The target was the transcriptional regulatory protein pdtaR from Candidatus Aminicenantes bacterium ADurb.Bin147.

Target sequence: MTEAAGRPLILIVEDEIIIAMEIQVRLESAGFAVCGLASSGEKAITLAREKNPDLVLMDITLKGPLDGLETAGRIQAEKSIPVIFLSATDDEAVLRRIREARLGLSLAKPFKEADLIAAVRVSLGL

Starting nanobody, numbered sequentially along the chain: DVQLVESGGGLVQPGGSLRLSCAASESIAHVDLLAWYRQGPGEQRELVAVIDFLDRTYYADSVKGRFTISRDNAKNMVYLLMSNLRPEDTAVYYCNRLGGEPWGQGTQVTVSS

Backbone model:
């Protein structure tokens, strides 16, 4: 259980550092805390374990051996953490796989700040 | 691609109520996040309400407590029940996936005496 320090903790998984930092600023302005920025699936798994986030924002396309779907599966095998996938495509087969496997919700890129915050709040039940 | 068609807009007096409908061309059962947006005269489109596949909801502060989003997967419909309408609610209302494109024609809601 995440410590009740007032702000939900979010892990951002995105290999484009400028994008990750922009997301961080917007989330922090909206009352969330960012516990880490992970540029790879392997780093994301480590940070999820160490920081125990309340939610993971996960780019589906990650460089390296683990993509976002595999990364989310490994994180969720260890702990039930909600995931929101950030997708550059409306590929319905990918979206269906996410939903059917109960991997998380999805949000298309590019997204507006209000849409991101709404997705986060819905996913956290706020 | 799912096509979404908005309807149910109209002219209504302040304090009135209106129910907007959004008909989907295909099943929406697999759509995680459905939303209503609006765009007032000379304004940018803004998010109004969101509903997910578990019927969890989110509302913009400006409409919270007055608007209700719902959906009926069997009918492929999304609804927005608007109560206690104010002149600032005047806008074209759009239904879409959260963050989605393209946009439909929308439905005009005008709140005026």
């Amino acid at each position: 259980m995440t410590e009740a320090a007032g702000r939900p903790l979010i892990l951002i998984v995105e290999d484009e550092i400028i994008i990750a930092m922009e997301i961080q600023v917007r989330l922090e302005s909206a009352g969330f805390a960012v516990c880490g920025l992970a540029s790879s699936g392997e780093k994301a798994i480590t940070l999820a374990r160490e920081k125990n986030p309340d939610l993971v924002l996960m780019d589906i396309t990650l460089k390296g051996p683990l993509d976002g779907l595999e990364t989310a599966g490994r994180i969720q095998a260890e702990k039930s953490i909600p995931v929101i996938f950030l997708s550059a495509t409306d590929d319905e087969a990918v979206l269906r796989r996410i939903r059917e496997a109960r991997l998380g919700l999805s949000l298309a890129k590019p997204f507006k700040e209000a849409d991101l915050i709404a997705a986060v709040r819905v996913s956290l039940g706020l | 691609d799912v096509q979404l068609v908005e309807s149910g807009g109209g002219l209504v007096q302040p304090g009135g109520s209106l129910r907007l409908s959004c008909a989907a061309s295909e099943s929406i059962a697999h759509v995680d996040l459905l939303a209503w947006y609006r765009q007032g005269p000379g304004e940018q489109r803004e998010l109004v309400a969101v509903i997910d596949f578990l019927d969890r909801t989110y509302y913009a502060d400006s409409v919270k407590g007055r608007f209700t989003i719902s959906r009926d997967n069997a009918k492929n419909m999304v609804y927005l029940l608007m109560s206690n309408l104010r002149p600032e609610d005047t806008a074209v209302y759009y239904c879409n996936r959260l963050g989605g494109e393209p946009w439909g024609q929308g439905t005009q809601v005008t709140v005026s005496s």

All structures and outcomes came from comparing computed models, and none was measured.

Trial 1 made Y58V in CDR2 and G99S in CDR3. Under these substitutions, predicted binding was better than for the starting design, and the variant became the running best. Val58 kept the packing that Tyr58 had on target Ala118 and Arg121 and added Val122 of the same helix. Gly99 had offered target Asp115 a backbone hydrogen bond, whereas Ser99 both bonded to Asp115 and lay against target Phe111. A compact hydrophobe on the helix or a small hydroxyl beside the carboxylate could have explained the gain.

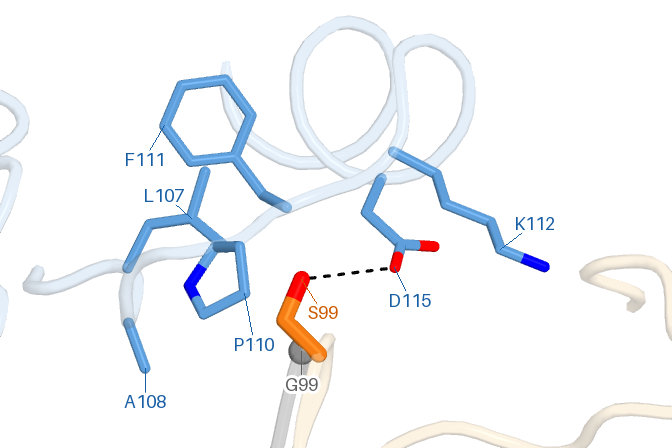
G99S near target Phe111 and Asp115, with the old side chain gray, the new one orange and target residues blue. Dashes in these pictures mark polar contacts in a single prediction; the text goes by what most predictions agree on, which may be fewer bonds.

Trial 2 paired D32L in CDR1 with S99K. With these installed, the nanobody was predicted to be a far inferior binder. Asp32 had rested on target Leu105 and hydrogen-bonded to both the backbone and side chain of target Ser106, bonds that a leucine side chain cannot make. Lysine was also much longer than the serine it replaced. The variant could not be placed reliably, so its contacts were unknown.

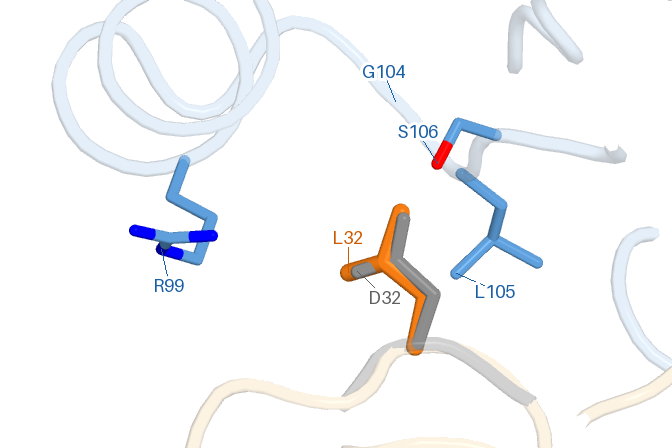
D32L laid onto the earlier design's pose, beside target Leu105 and Ser106.

Trial 3 combined D32A and L33F in CDR1, and came out far behind the running best in the prediction. The binder sat differently, with Ala32 against target Asp115 and the bonds from position 32 to target Ser106 gone. Leu33 had only grazed the target, while Phe33 packed against its Leu105, Leu107, Asp115 and Ala119. That packing apparently could not make up for losing a polar anchor on the target strand.

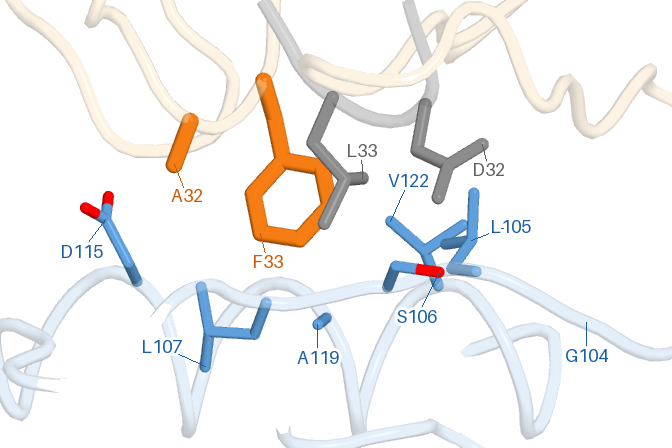
L33F and D32A with target Leu105, Ser106, Leu107, Asp115 and Ala119.

Trial 4 made D52W and T57S in CDR2, and binding was expected to be severely compromised. Asp52 had touched target Val122, and Trp52 reached target Leu105 as well, while Ser57 lost threonine's faint contact with Val122. Binder Leu33 gained packing and Arg56 met target Gly125, but binder Phe53, Arg56 and Ser99 stopped packing against target Leu105, Ser123 and Phe111, respectively. The bulky indole may have unsettled the surrounding fit.

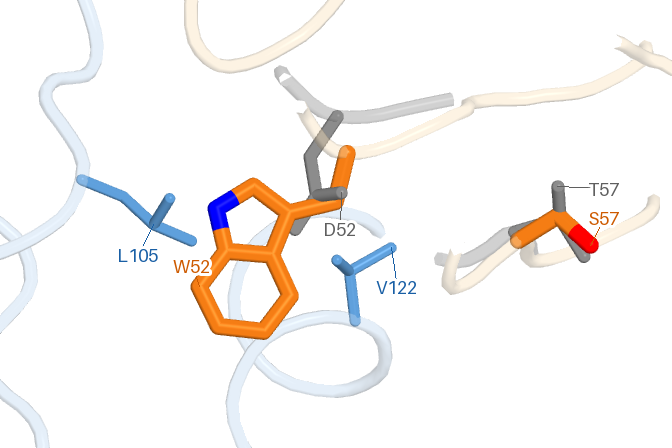
D52W and T57S beside target Leu105 and Val122.

Trial 5 introduced F53V and R56G in CDR2. According to the structural model, the pair decreased binding. Phe53 had lain against target Leu105, and Arg56 had packed along target Val122 and Ser123, hydrogen-bonding to the latter's backbone. In the altered pose, Val53 had no lasting contact and Gly56 merely brushed target Gly104 and Leu105. Shortening both side chains probably removed support on the strand and helix together.

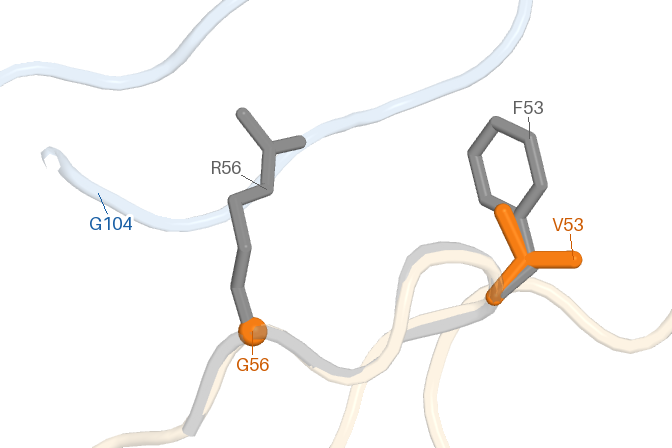
R56G and F53V near target Gly104, with the old binder laid onto the new pose.

Trial 6 made D32W and S99L, under which predicted binding was far worse. No dependable pose emerged. Both substitutions put larger, greasier side chains where small polar ones had hydrogen-bonded, Asp32 to target Ser106 and Ser99 to target Asp115, so lost bonds and crowding were both plausible causes.

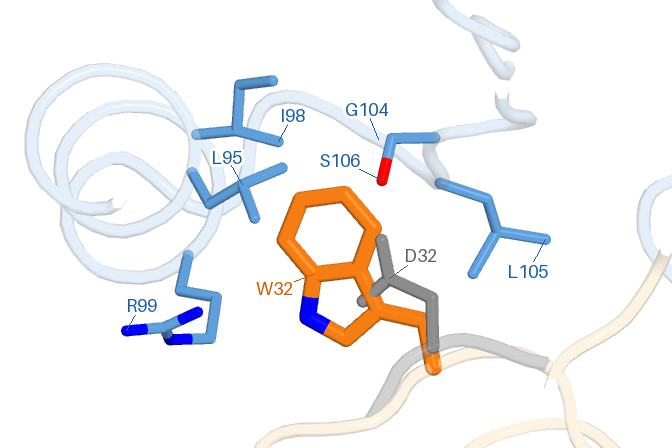
D32W laid onto the earlier design's pose, near target Arg99, Leu105 and Ser106.

Trial 7 paired L33F with E101G in CDR3. With these installed, the nanobody was predicted to be a superior binder, and both were carried forward. Leu33 had only skimmed target Leu105, Ser106, Ala119 and Val122, whereas Phe33 packed against them, spanning the mostly nonpolar surface between strand and helix. Neither Glu101 nor Gly101 held a steady contact, so the ring was the likelier contributor, though it was not tested alone. Unlike in trial 3, Asp32 remained beside it.

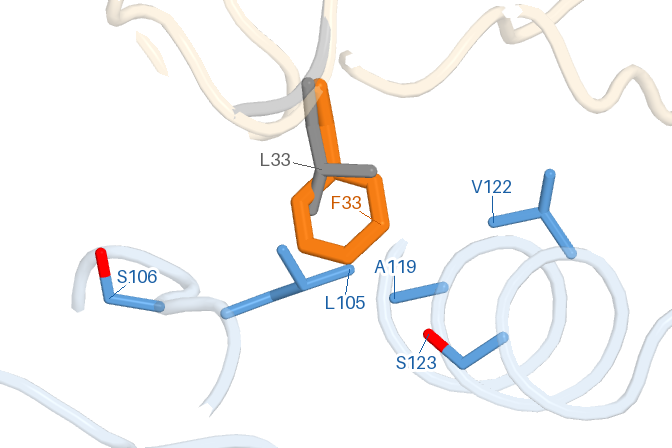
L33F among target Leu105, Ser106, Ala119 and Val122.

Trial 8 tested V31I in CDR1 and L54Y in CDR2. The variant was computed to come out ahead of the running best and replaced it. Position 31 had no stable target contact before or after. Leu54 had none either, but Tyr54 reached target Leu105, joining binder Phe33 and Phe53 around that side chain. The added aromatic cover on a hydrophobic residue offered the simplest explanation.

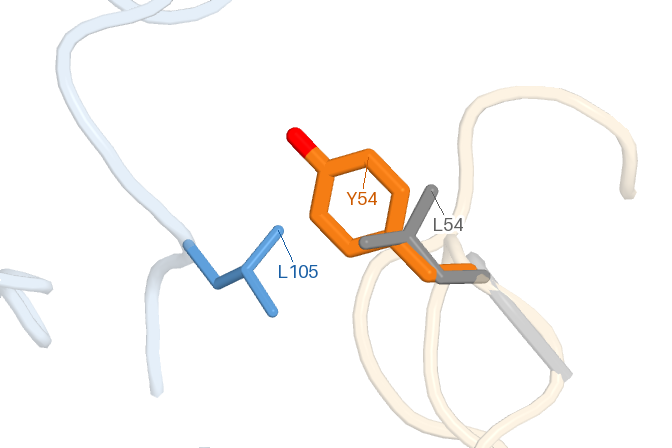
L54Y beside target Leu105.

Trial 9 made F33L and D52T, and binding was expected to be badly compromised. Leu33 made only glancing contacts where the ring had packed, and Thr52 kept target Val122 but lost the contact Asp52 now had with target Leu105. Binder Phe53 and Tyr54 also left Leu105, and His30 left target Arg99. A new backbone hydrogen bond from binder Ala29 to target Arg99 and a salt bridge from binder Arg97 to target Asp90 apparently did not compensate for uncovering Leu105.

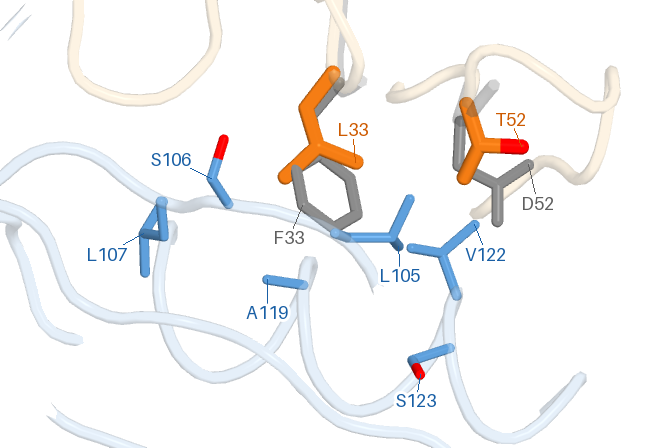
F33L and D52T with target Leu105, Ala119 and Val122.

Trial 10 combined F33I with L98M in CDR3, which according to the model greatly decreased binding. Ile33 retained target Leu105 and Ala119 but missed Ser106 and Val122. Met98 kept leucine's contacts with target Leu107 and Asp115 but not Ala119. Among other shifts, binder Phe53 moved from target Leu105 to Arg99, and binder Ser99 lost a hydrogen bond to target Asp115. Both replacements were hydrophobic, which suggested that shape mattered too.

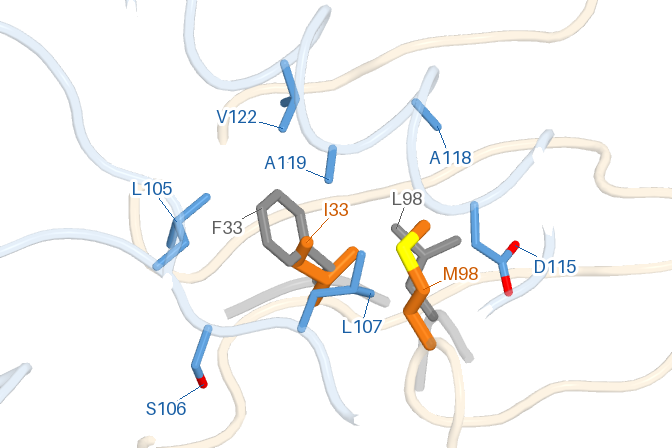
F33I and L98M with target Leu105, Leu107, Asp115 and Ala119.

Trial 11 made T57N and S99A. Under these, predicted binding was essentially unaffected, and the running best was retained. Asn57 grazed target Val122 just as threonine had. Ala99 gave up the hydrogen bonds to target Asp115 but packed against both it and target Phe111. Small size therefore seemed more important at position 99 than the hydroxyl.

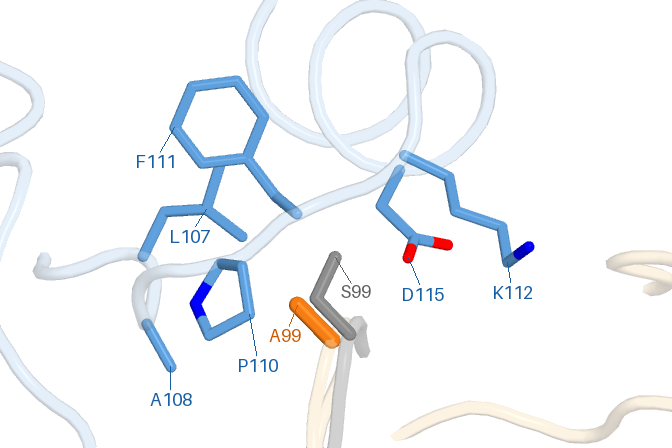
S99A near target Phe111 and Asp115.

Trial 12 installed F33L and Y54W, giving what was predicted to be an inferior binder. Trp54 preserved tyrosine's contact with target Leu105, but Leu33 scarcely reached the surface that Phe33 had covered, and binder Phe53 came off Leu105. The salt bridge from binder Arg97 to target Asp90 appeared again. Looser packing around position 33 was the more likely cost.

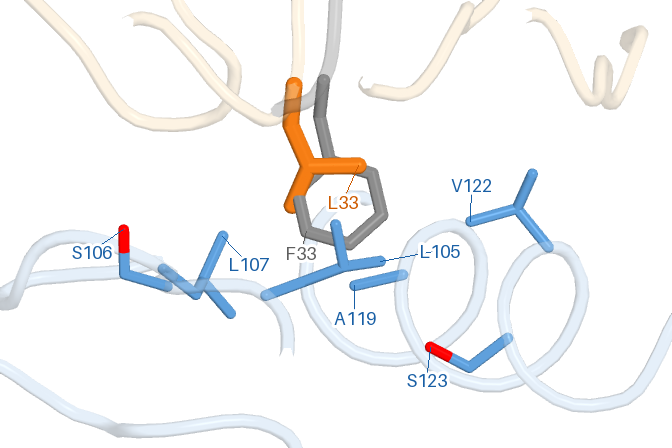
F33L among target Leu105, Ser106, Ala119 and Val122.

Trial 13 tested F33V and V58M, and the modelled variant fell far behind the running best. Val33 reduced the ring's broad packing to a light touch on target Leu105. Met58 held target Ala118 and Arg121 but lost Val122, which binder Val50 picked up, and binder Phe53 again traded target Leu105 for Arg99. Valine was probably too short at position 33 to bridge strand and helix, although methionine may have added to the loss.

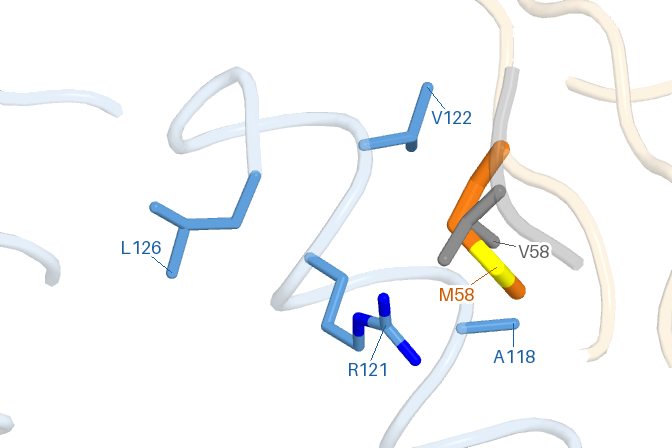
V58M beside target Ala118, Arg121 and Val122.

Trial 14 made F33L and F53G, and binding was expected to suffer. Leu33 again sat loosely, Gly53 had no side chain to lay on target Leu105, and binder Tyr54 lost that contact too. Stripping the rings from Leu105 plausibly explained the decline, but the contacts did not explain why it was milder than in trial 9.

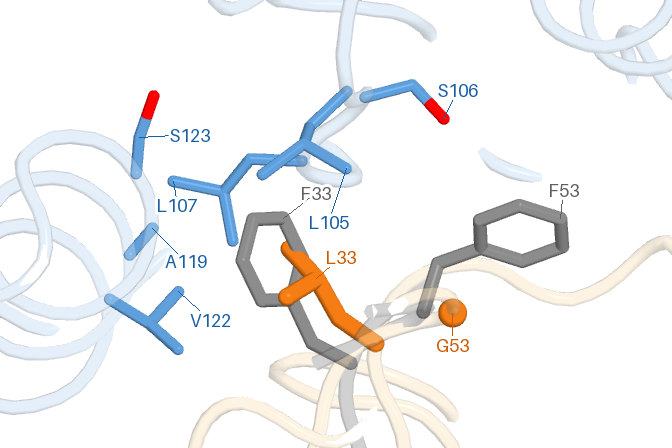
F33L and F53G with target Leu105, Ala119 and Val122.

Trial 15 introduced R56T and T57V. According to the model, they sharply decreased binding, leaving no trustworthy pose to inspect. Arg56 had hydrogen-bonded to the backbone of target Val122 and Ser123, at a helix end where free carbonyls suit a long, positively charged donor. Threonine probably could not reach them. Because Thr57 had little contact and had tolerated asparagine, position 56 was the stronger suspect.

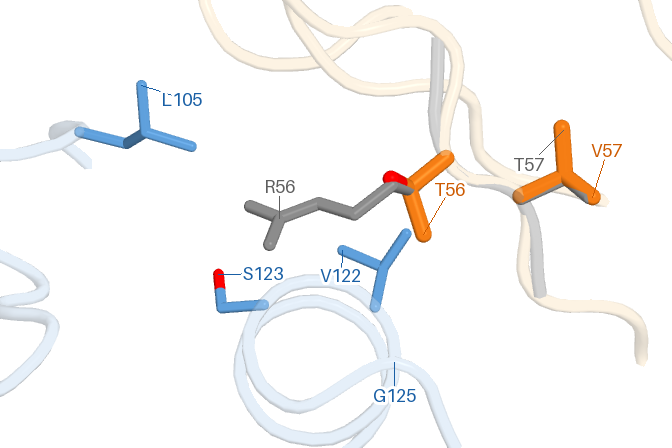
R56T and T57V laid onto the earlier design's pose, near target Val122 and Ser123.

Trial 16 made D32S and D52E, under which computed binding was far worse. The model did not settle on a pose. Serine may have been unable to reproduce the bonds from Asp32 to target Ser106, while glutamate kept the charge of Asp52 but added length against target Leu105 and Val122. The two effects could not be separated.

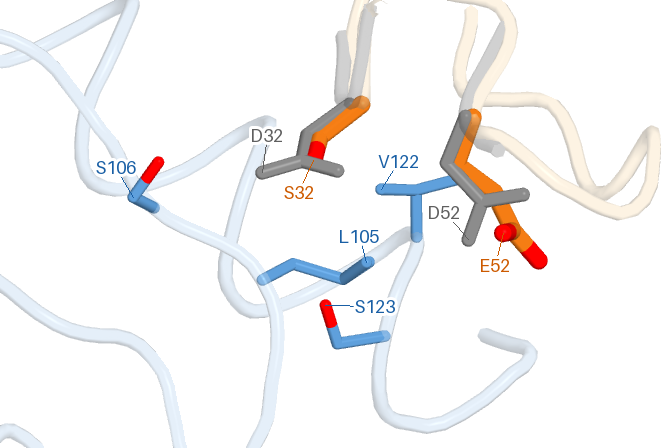
D32S and D52E laid onto the earlier design's pose, with target Leu105, Ser106 and Val122.

Trial 17 combined F33I and R56F. With these installed, the nanobody was predicted to be a much poorer binder. It adopted another pose, in which Ile33 met target Leu107 in place of the ring's former partners, and Phe56 lay along target Arg102 through Leu105. A phenyl group cannot donate the hydrogen bonds that arginine had made to target Val122 and Ser123, so both substitutions may have loosened the hold on the helix.

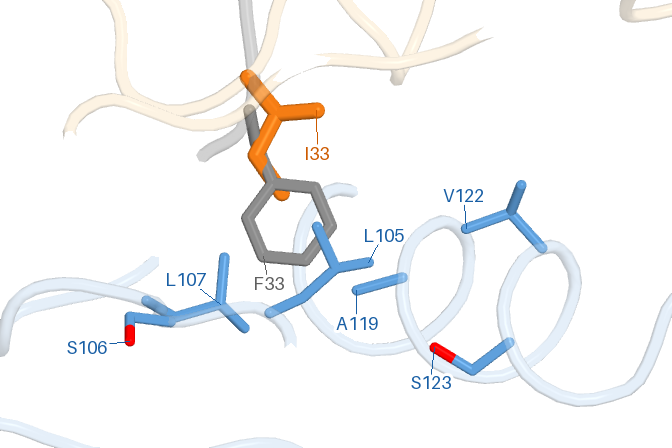
F33I with target Leu105, Leu107, Ala119 and Val122.

The best design overall came from trial 8. It carried V31I, L33F, L54Y, Y58V, G99S and E101G, had a confidently modelled interface, and was predicted to bind far better than the start.

Final sequence: DVQLVESGGGLVQPGGSLRLSCAASESIAHIDFLAWYRQGPGEQRELVAVIDFYDRTVYADSVKGRFTISRDNAKNMVYLLMSNLRPEDTAVYYCNRLSGGPWGQGTQVTVSS

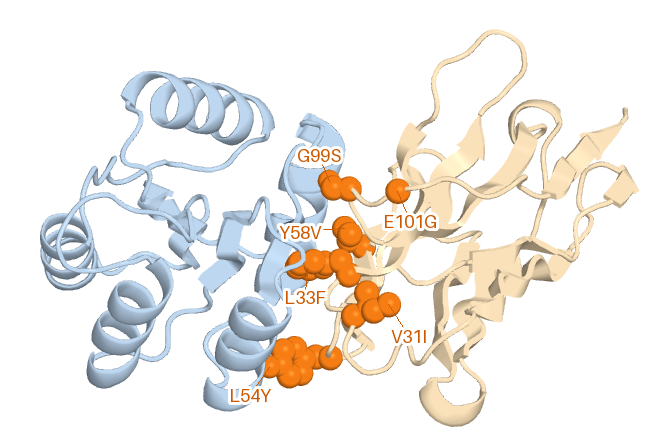
The whole final complex, with the target pale blue, the binder pale orange and side chains that differ from the start as orange spheres.

The predictions favored a binder that covered the hydrophobic surface around target Leu105, Ala119 and Val122 and hydrogen-bonded at its edges, although paired substitutions left each position's role an inference. At the center they favored Phe33 spanning strand and helix, with aromatic rings at binder positions 53 and 54 and a short Asp52 against target Leu105. Val58 and Leu98 supplied aliphatic packing along the helix. The preferred polar anchors were Asp32 on target Ser106 and Arg56 on the backbone of target Val122 and Ser123. Target Asp115 was met by binder Tyr37, which was never varied, and by a small serine or alanine at position 99. The changes to avoid, by these predictions, were aliphatic residues at 33, loss of the ring at 53, bulk at 99, and replacement of Asp32, Asp52 or Arg56.